# Redesigning a nanobody against an AraC family regulator

The surface this nanobody covers is a patch of helices and connecting loops on an AraC family transcriptional regulator from Clostridium perfringens. It offers a tyrosine and a leucine to rest against, a glutamate to pair with, and serines and exposed backbone for hydrogen bonds.

Target sequence: MVREIINYLKENYKEEISIDHICNHVAFSKYYTCRTFKKVTGQTILDYINHIRCINARNLILYNGYTISESAYKSGFNNLSYFSKTYKKYMGLLPSEEKNT

Starting nanobody: QVQLVETGGGLVQAGGSLRLSCAASGNTSNIDAMGWYRQAPGKQRELVAAIFVSGRTFYADSVQGRFTISRDNAKNAVYLQMNSLTPEDTAVYFCNAQAYNPRRPGYYDEYWGQGTQVTVSS

Modelled complex:
């Protein structure tokens, strides 16, 4: 189950993802799916998605010539305020600080 | 500090077209992205389209090829041309602006319009 969820997230993180769609994909209840994923991985499904999205956004910013805002939206974020906070949480610095290193 | 006013919503039959407009006023100099979101009854607000200061655009998969976002910099206005509408497009459409915050470098402020109803009848 958890490996299936991770594979689904890796293939779909750029799109809007709902817990209901994930539960339908793996054919388990929402409660069981969320609890088991966190127990096994130590992260919520949302945390995992956000981390993958931040990794992709970093590559777009650093190596593909996209602006910060374009990189966020192309990585599946739909809110720049949320993106900036989330990026700092998982990557250790703000997106604007990446090119200063 | 930024005010957003949507116009152009209404009732349209399936297969029809609408054009939404969003005018931005106030302190608009730090706007980095503008876009359209929609919320159908009982559903979460979802991104429909965005346009960046670079002029590049982004579209949700569900509207790709049917909707076109554009901008008039002289008027500080953003438009959403919606073609080939279906009942699934029925929602309140919100204009959104995301502005760089000069007092907190690297952070953004978010502004929303009041929303405009789009209803697509079969």
């Amino acid at each position: 189950m958890v490996r299936e969820i991770i594979n689904y997230l890796k293939e779909n993180y750029k799109e809007e993802i709902s817990i209901d769609h994930i539960c339908n994909h793996v054919a388990f209840s929402k409660y069981y799916t969320c609890r088991t994923f966190k127990k096994v991985t130590g992260q919520t499904i949302l945390d995992y998605i956000n981390h993958i999205r931040c990794i992709n956004a970093r590559n777009l910013i650093l190596y593909n010539g996209y602006t910060i805002s374009e990189s966020a939206y192309k990585s599946g974020f739909n809110n720049l305020s949320y993106f900036s906070k989330t990026y700092k949480k998982y990557m250790g610095l703000l997106p604007s600080e990446e090119k200063n290193t | 500090q930024v005010q957003l006013v949507e116009t152009g919503g209404g009732l349209v039959q399936a297969g029809g077209s609408l054009r939404l407009s969003c005018a931005a006023s106030g302190n608009t100099s730090n706007i980095d992205a503008m876009g359209w979101y929609r919320q159908a009854p009982g559903k979460q607000r979802e991104l429909v389209a965005a346009i960046f200061v670079s002029g590049r655009t982004f579209y949700a998969d569900s509207v790709q090829g049917r909707f076109t976002i554009s901008r008039d910099n002289a008027k500080n206005a953003v438009y959403l041309q919606m073609n080939s509408l279906t009942p699934e497009d029925t929602a309140v459409y919100f204009c959104n602006a995301q502005a760089y915050n000069p007092r907190r470098p690297g952070y953004y402020d978010e502004y929303w319009g009041q929303g405009t109803q789009v209803t697509v009848s079969s």

Residues are numbered sequentially along each chain, not by an antibody scheme. The binder's CDR2 covers target S69, E70 and Y73, its framework meets Y73 and N78, and its CDR3 reaches from target N79 to L94. Every structure and binding outcome here is a computed prediction, not a measurement. Each design builds on the best so far, called the working design.

## D32E + E110Q

Binder D32, in CDR1, hydrogen bonds to target S69, and E110, in CDR3, to target N79. Would D32E + E110Q be worth keeping? Yes, predicted binding improves, and this becomes the working design.

E32 only grazes target S69 and L80, as Q110 does target N78 and N79. Elsewhere, binder Q98 gains a hydrogen bond to the target's N78 backbone, and binder Y107 settles against target S84. The benefit may therefore be indirect, and neither change can claim it alone.

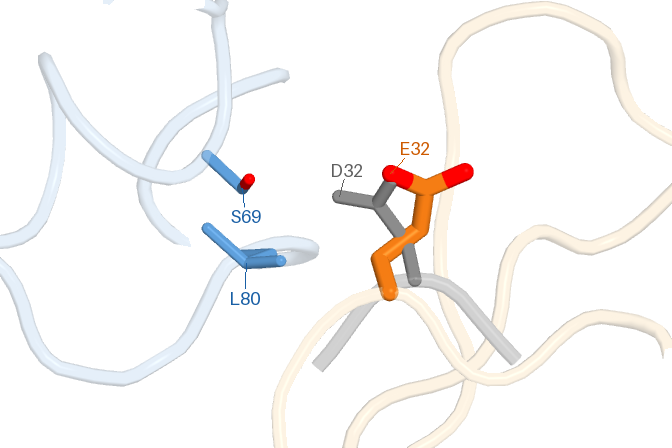
D32E beside target S69 and L80, with the old side chain gray, the new one orange and target residues blue. Throughout, dashed lines are the polar contacts of just the one model drawn; some don't hold up in repeat predictions, and the text doesn't count them.

## F52L + Q98R

In CDR2, binder F52 lies across target S69, E70 and Y73. In CDR3, Q98 hydrogen bonds to target Y73 and the backbone of N78 and L80. Is F52L + Q98R tolerated without loss of affinity? No, predicted affinity falls sharply.

No reliable bound arrangement emerges, so the new contacts are unknown. Leucine lacks the flat ring, and arginine may be too long to reproduce glutamine's bonds.

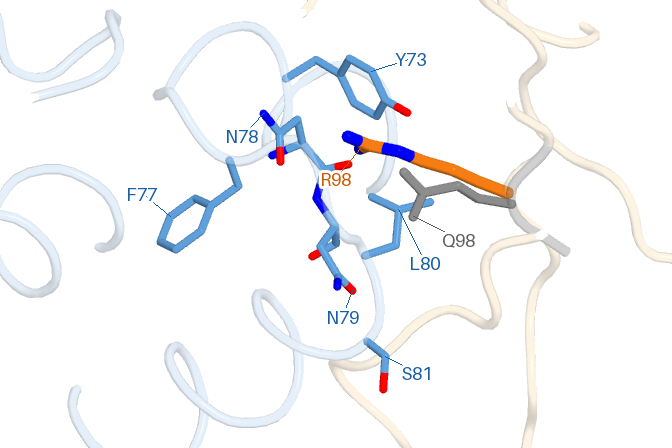
Q98R, overlaid on the earlier design's pose, with target Y73, F77, N78, N79, L80 and S81.

## Y107S + Q110D

Binder Y107, in CDR3, rests on target S84 and L94, while Q110 brushes target N78 and N79. Does Y107S + Q110D strengthen binding? No, modelled binding gets much weaker.

The nanobody's placement becomes uncertain. Serine removes a ring and aspartate brings back a negative charge, but which matters is unresolved.

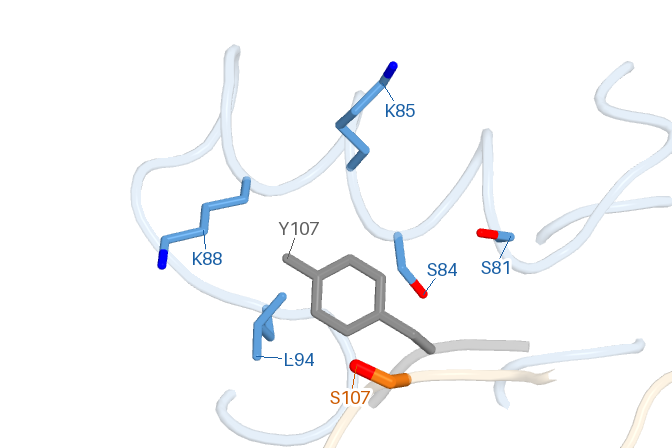
Y107S near target S81, S84, K85, K88 and L94.

## Q98Y + Y108I

Both CDR3 residues meet target L80: Q98 bonds to its backbone and Y108 leans on it. Is Q98Y + Y108I neutral for binding? No, it is predicted to be strongly detrimental.

There is no dependable complex to inspect. A tyrosine may crowd glutamine's polar site, and branched isoleucine may cover the target leucine less well than a ring.

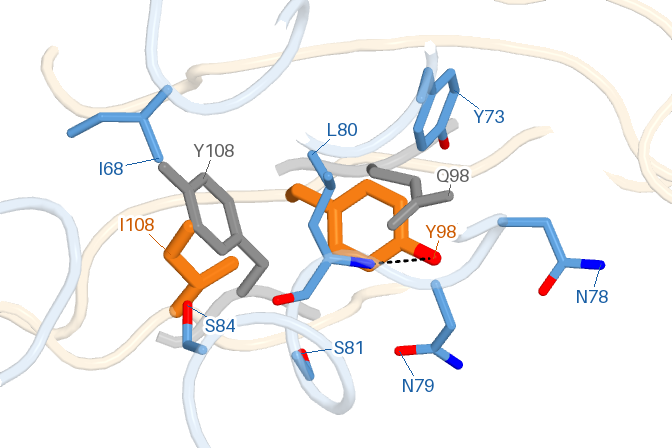
Q98Y + Y108I among target I68, Y73, N78, N79, L80, S81 and S84.

## G106N + Y108L

In CDR3, the backbone of binder G106 hydrogen bonds to target S84, and Y108 sits against target L80. What verdict describes the predicted effect of G106N + Y108L on binding? Decline, and a steep one.

The binding geometry is left unresolved. Glycine may allow a backbone shape this loop needs, or leucine may be a poor substitute for the ring.

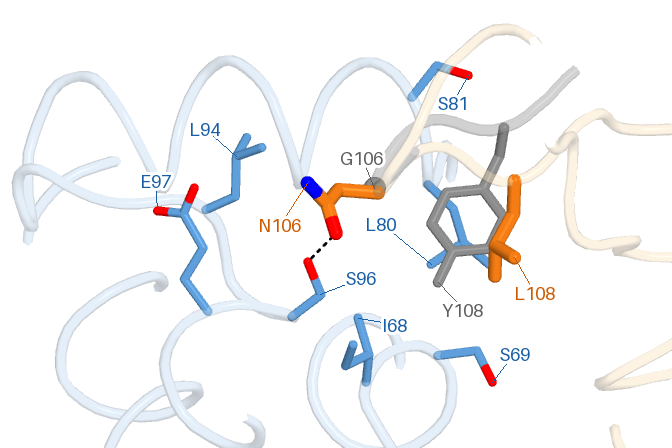
G106N + Y108L with target I68, S69, L80, S81, L94, S96 and E97.

## R56E + Y107H

Binder R56, in CDR2, touches target Y66 and forms a salt bridge with E70. Binder Y107 contacts target S84 and L94. Would R56E + Y107H be worth adopting? Not especially; predicted binding barely changes, and the working design stays.

E56 still lies against target E70, now like charge beside like, and H107 only skims target S81. Binder Q98 also loses its contact with target N79. These poorer contacts do not explain the level result, which suggests that neither the salt bridge nor this tyrosine is indispensable.

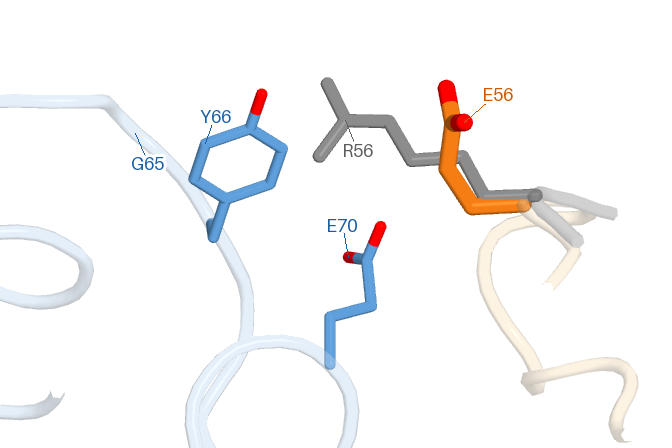
R56E beside target G65, Y66 and E70.

## F58M + Q98M

Binder F58, in CDR2, presses on target Y73 and K74, and binder Q98 bonds to that same tyrosine and the nearby loop. Is F58M + Q98M tolerated? No, much of the predicted affinity is lost.

No trustworthy placement is found. Methionine offers neither an aromatic face nor an amide's hydrogen bonds, and either loss could be responsible.

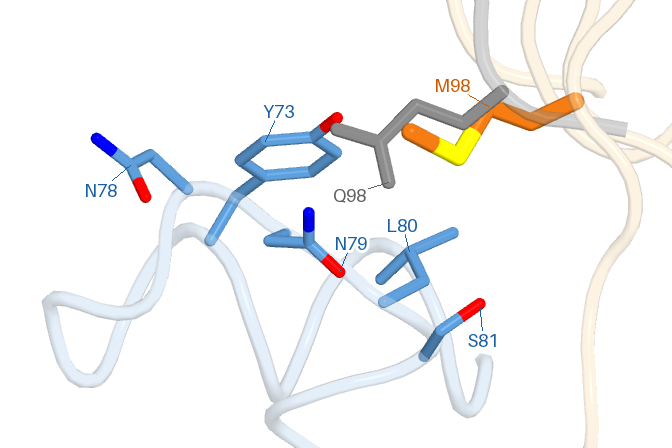
Q98M with target Y73, N78, N79, L80 and S81.

## G106I + Y108R

Binder G106 bonds through its backbone to target S84, while Y108 covers target L80. Does G106I + Y108R tighten binding? No, computed binding is far weaker.

The new contacts cannot be read reliably. Isoleucine may restrict the loop's backbone, and charged arginine seems an awkward partner for a leucine.

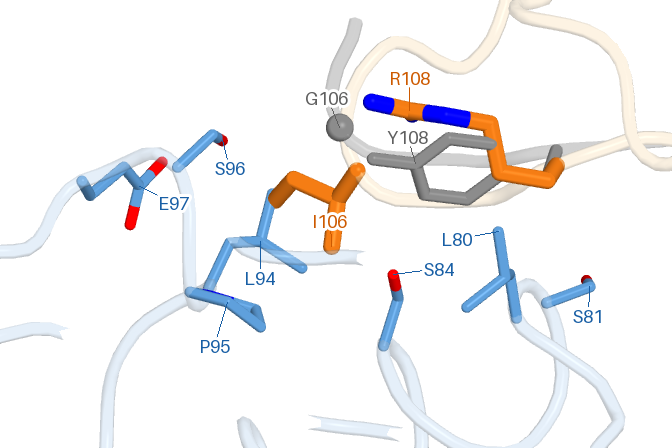
G106I + Y108R, overlaid on the earlier design's pose, near target L80, S81, S84 and L94 through E97.

## F52W + Q98D

Binder F52 and Q98 both engage target Y73, one by packing and the other by a hydrogen bond. Is F52W + Q98D a neutral change? No, it is very harmful to predicted binding.

The complex is too uncertain to show why. Tryptophan may be too bulky, and aspartate is shorter than glutamine and has no side-chain donor for backbone carbonyls.

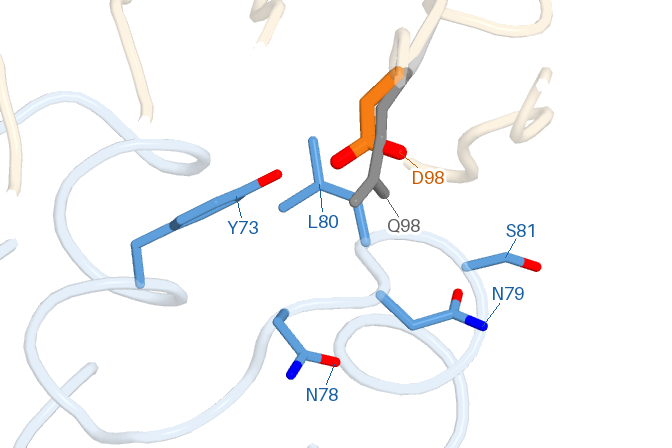
Q98D, overlaid on the earlier design's pose, with target Y73, N78, N79, L80 and S81.

## E32N + F52W

Binder E32 lightly touches target S69 and L80, while F52 spans target S69, E70 and Y73. What is E32N + F52W expected to do to binding? Weaken it, and severely.

The nanobody finds no convincing position. Both designs containing F52W fare badly, which casts suspicion on the larger ring without isolating it.

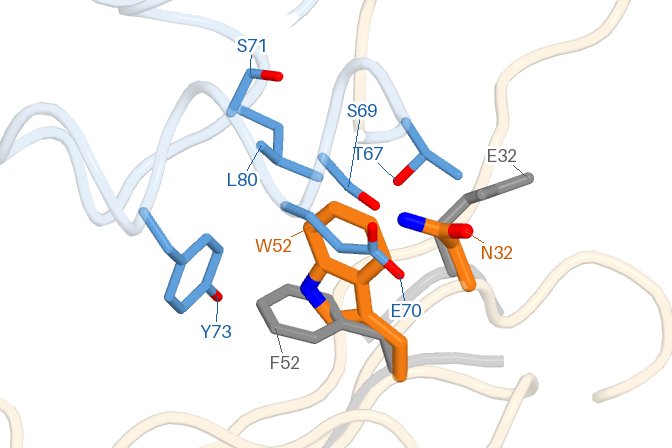
E32N + F52W, overlaid on the earlier design's pose, with target T67, S69, E70, S71, Y73 and L80.

## P105F + Y107F

In CDR3, binder P105 just reaches target L94, and Y107 lies on target S84 and L94. Would P105F + Y107F be worth keeping? No, predicted binding drops a long way.

No firm structure explains the drop. Y107F removes only a hydroxyl, whereas P105F adds bulk and releases a backbone constraint, so a reshaped loop is one possibility.

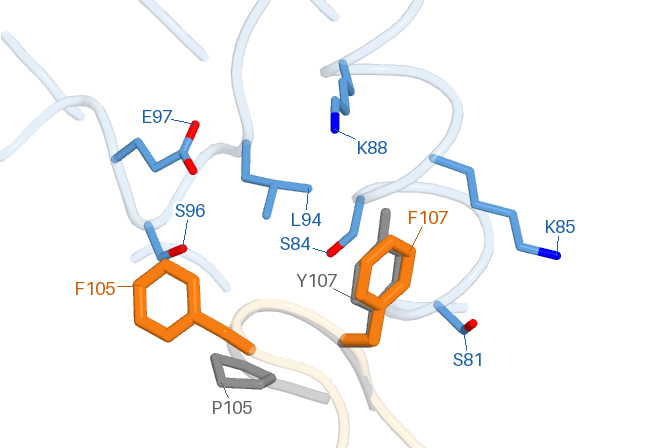
P105F + Y107F near target S81, S84, K85, K88, L94, S96 and E97.

## E32L + F52V

Binder E32 grazes target S69 and L80, and binder F52 covers target S69, E70 and Y73. Can E32L + F52V be made without losing affinity? No, the predicted loss is large.

The bound arrangement is in doubt. Valine probably cannot span the surface that phenylalanine does, and leucine offers the target serine no side-chain hydrogen bond.

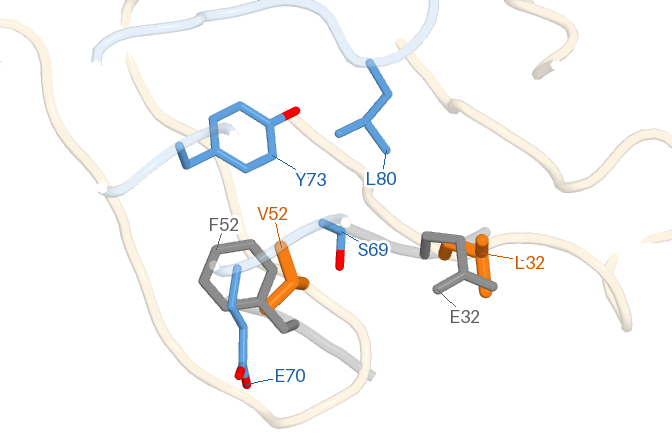
E32L + F52V beside target S69, E70, Y73 and L80.

## S54R + Y108S

Binder S54, in CDR2, hydrogen bonds to target E70, and Y108 rests on target L80. Does S54R + Y108S strengthen binding? No, it is predicted to be much weaker.

Arginine might seem a natural partner for the target glutamate, but no credible complex results. Its bulk may interfere, or serine may leave the target leucine uncovered.

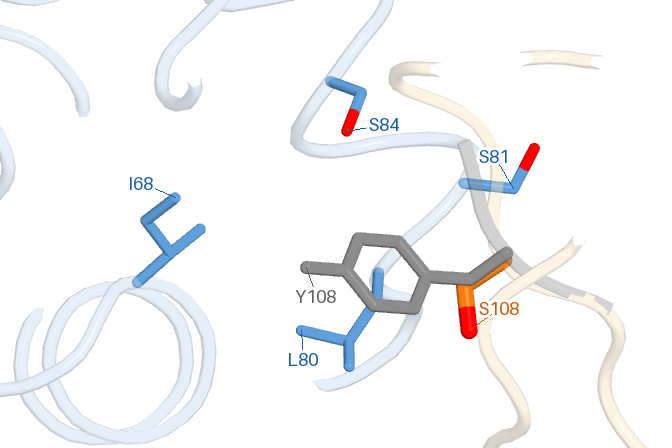
Y108S, overlaid on the earlier design's pose, with target I68, L80, S81 and S84.

## A33N + Q98L

Binder A33, in CDR1, sits against target Y73, one of binder Q98's hydrogen bond partners. Is A33N + Q98L neutral? No, modelled binding suffers badly.

The contacts are uncertain, but leucine's side chain cannot make glutamine's hydrogen bonds. Polar asparagine may also suit the target's ring less well than alanine does.

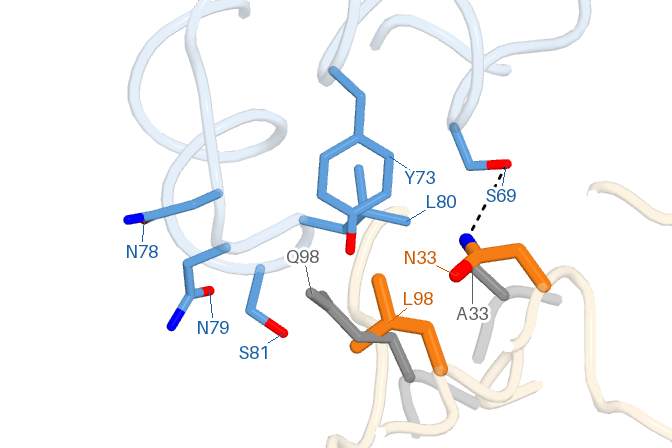
A33N + Q98L among target S69, Y73, N78, N79, L80 and S81.

## A33V + Y107N

Binder A33 touches target Y73, and Y107 leans on target S84 and L94. What verdict sums up the predicted binding effect of A33V + Y107N? Improvement. Both changes join the working design.

V33 keeps the contact with target Y73, while N107 scarcely reaches target S81 and binder Q98 no longer rests on target N79. Valine's larger nonpolar surface plausibly fits the ring better, though the two changes are not tested apart.

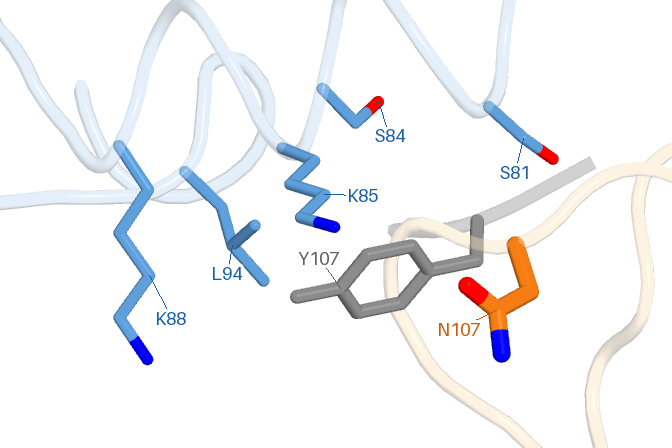
Y107N near target S81, S84, K85, K88 and L94.

## S54N + N107Y

Binder S54 hydrogen bonds to target E70, and N107 makes only glancing contact with target S81. Is S54N + N107Y tolerated without loss of affinity? Yes, predicted affinity even improves, and both changes are kept.

N54 maintains the bond to target E70, and the restored Y107 spreads over target S81, S84, K85 and L94. Binder E32 now rests on and hydrogen bonds to target S69, and F58 gains contact with target K74, while R56 leaves target Y66. Broader packing may contribute, as may asparagine's longer reach.

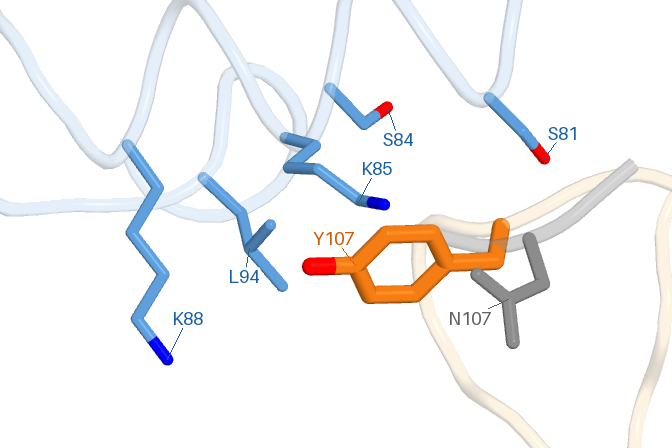
N107Y near target S81, S84, K85, K88 and L94.

## What this target wants from a binder

The best design carries D32E + A33V + S54N + E110Q, with tyrosine back at binder position 107. Its predicted binding is far better than the starting nanobody's, and its interface is modelled with confidence.

Final sequence: QVQLVETGGGLVQAGGSLRLSCAASGNTSNIEVMGWYRQAPGKQRELVAAIFVNGRTFYADSVQGRFTISRDNAKNAVYLQMNSLTPEDTAVYFCNAQAYNPRRPGYYDQYWGQGTQVTVSS

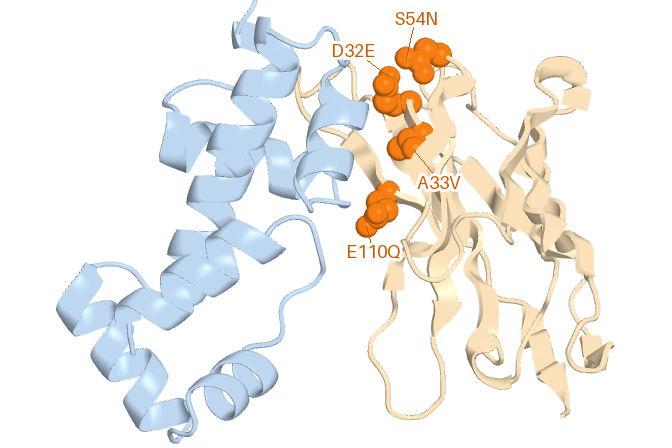
The whole final complex, with the target pale blue, the binder pale orange and side chains that differ from the start as orange spheres.

The predictions favor a nonpolar cradle around target Y73, built from binder V33, L47, A50, F52 and F58. Beside it, they favor a glutamine at binder position 98, bonding to that tyrosine and to the target backbone at N78 and L80. Binder Y108 covers target L80, and G106 offers its backbone to target S84.

Around this core, the favored binder residues are glutamate at 32 facing target S69, asparagine at 54 facing target E70, and uncharged glutamine at 110. Binder R56 and Y107 make attractive contacts but appear more negotiable, since some designs do without them at no predicted cost.

The changes to avoid are replacements of binder F52, Q98, G106 or Y108: every one tried comes with a large predicted loss, as do the single attempts at F58 and P105. Because all changes come in pairs, these are patterns and not proof about any one residue. Overall, the predictions favor keeping the core rings and the glutamine while making modest changes in size and charge around them.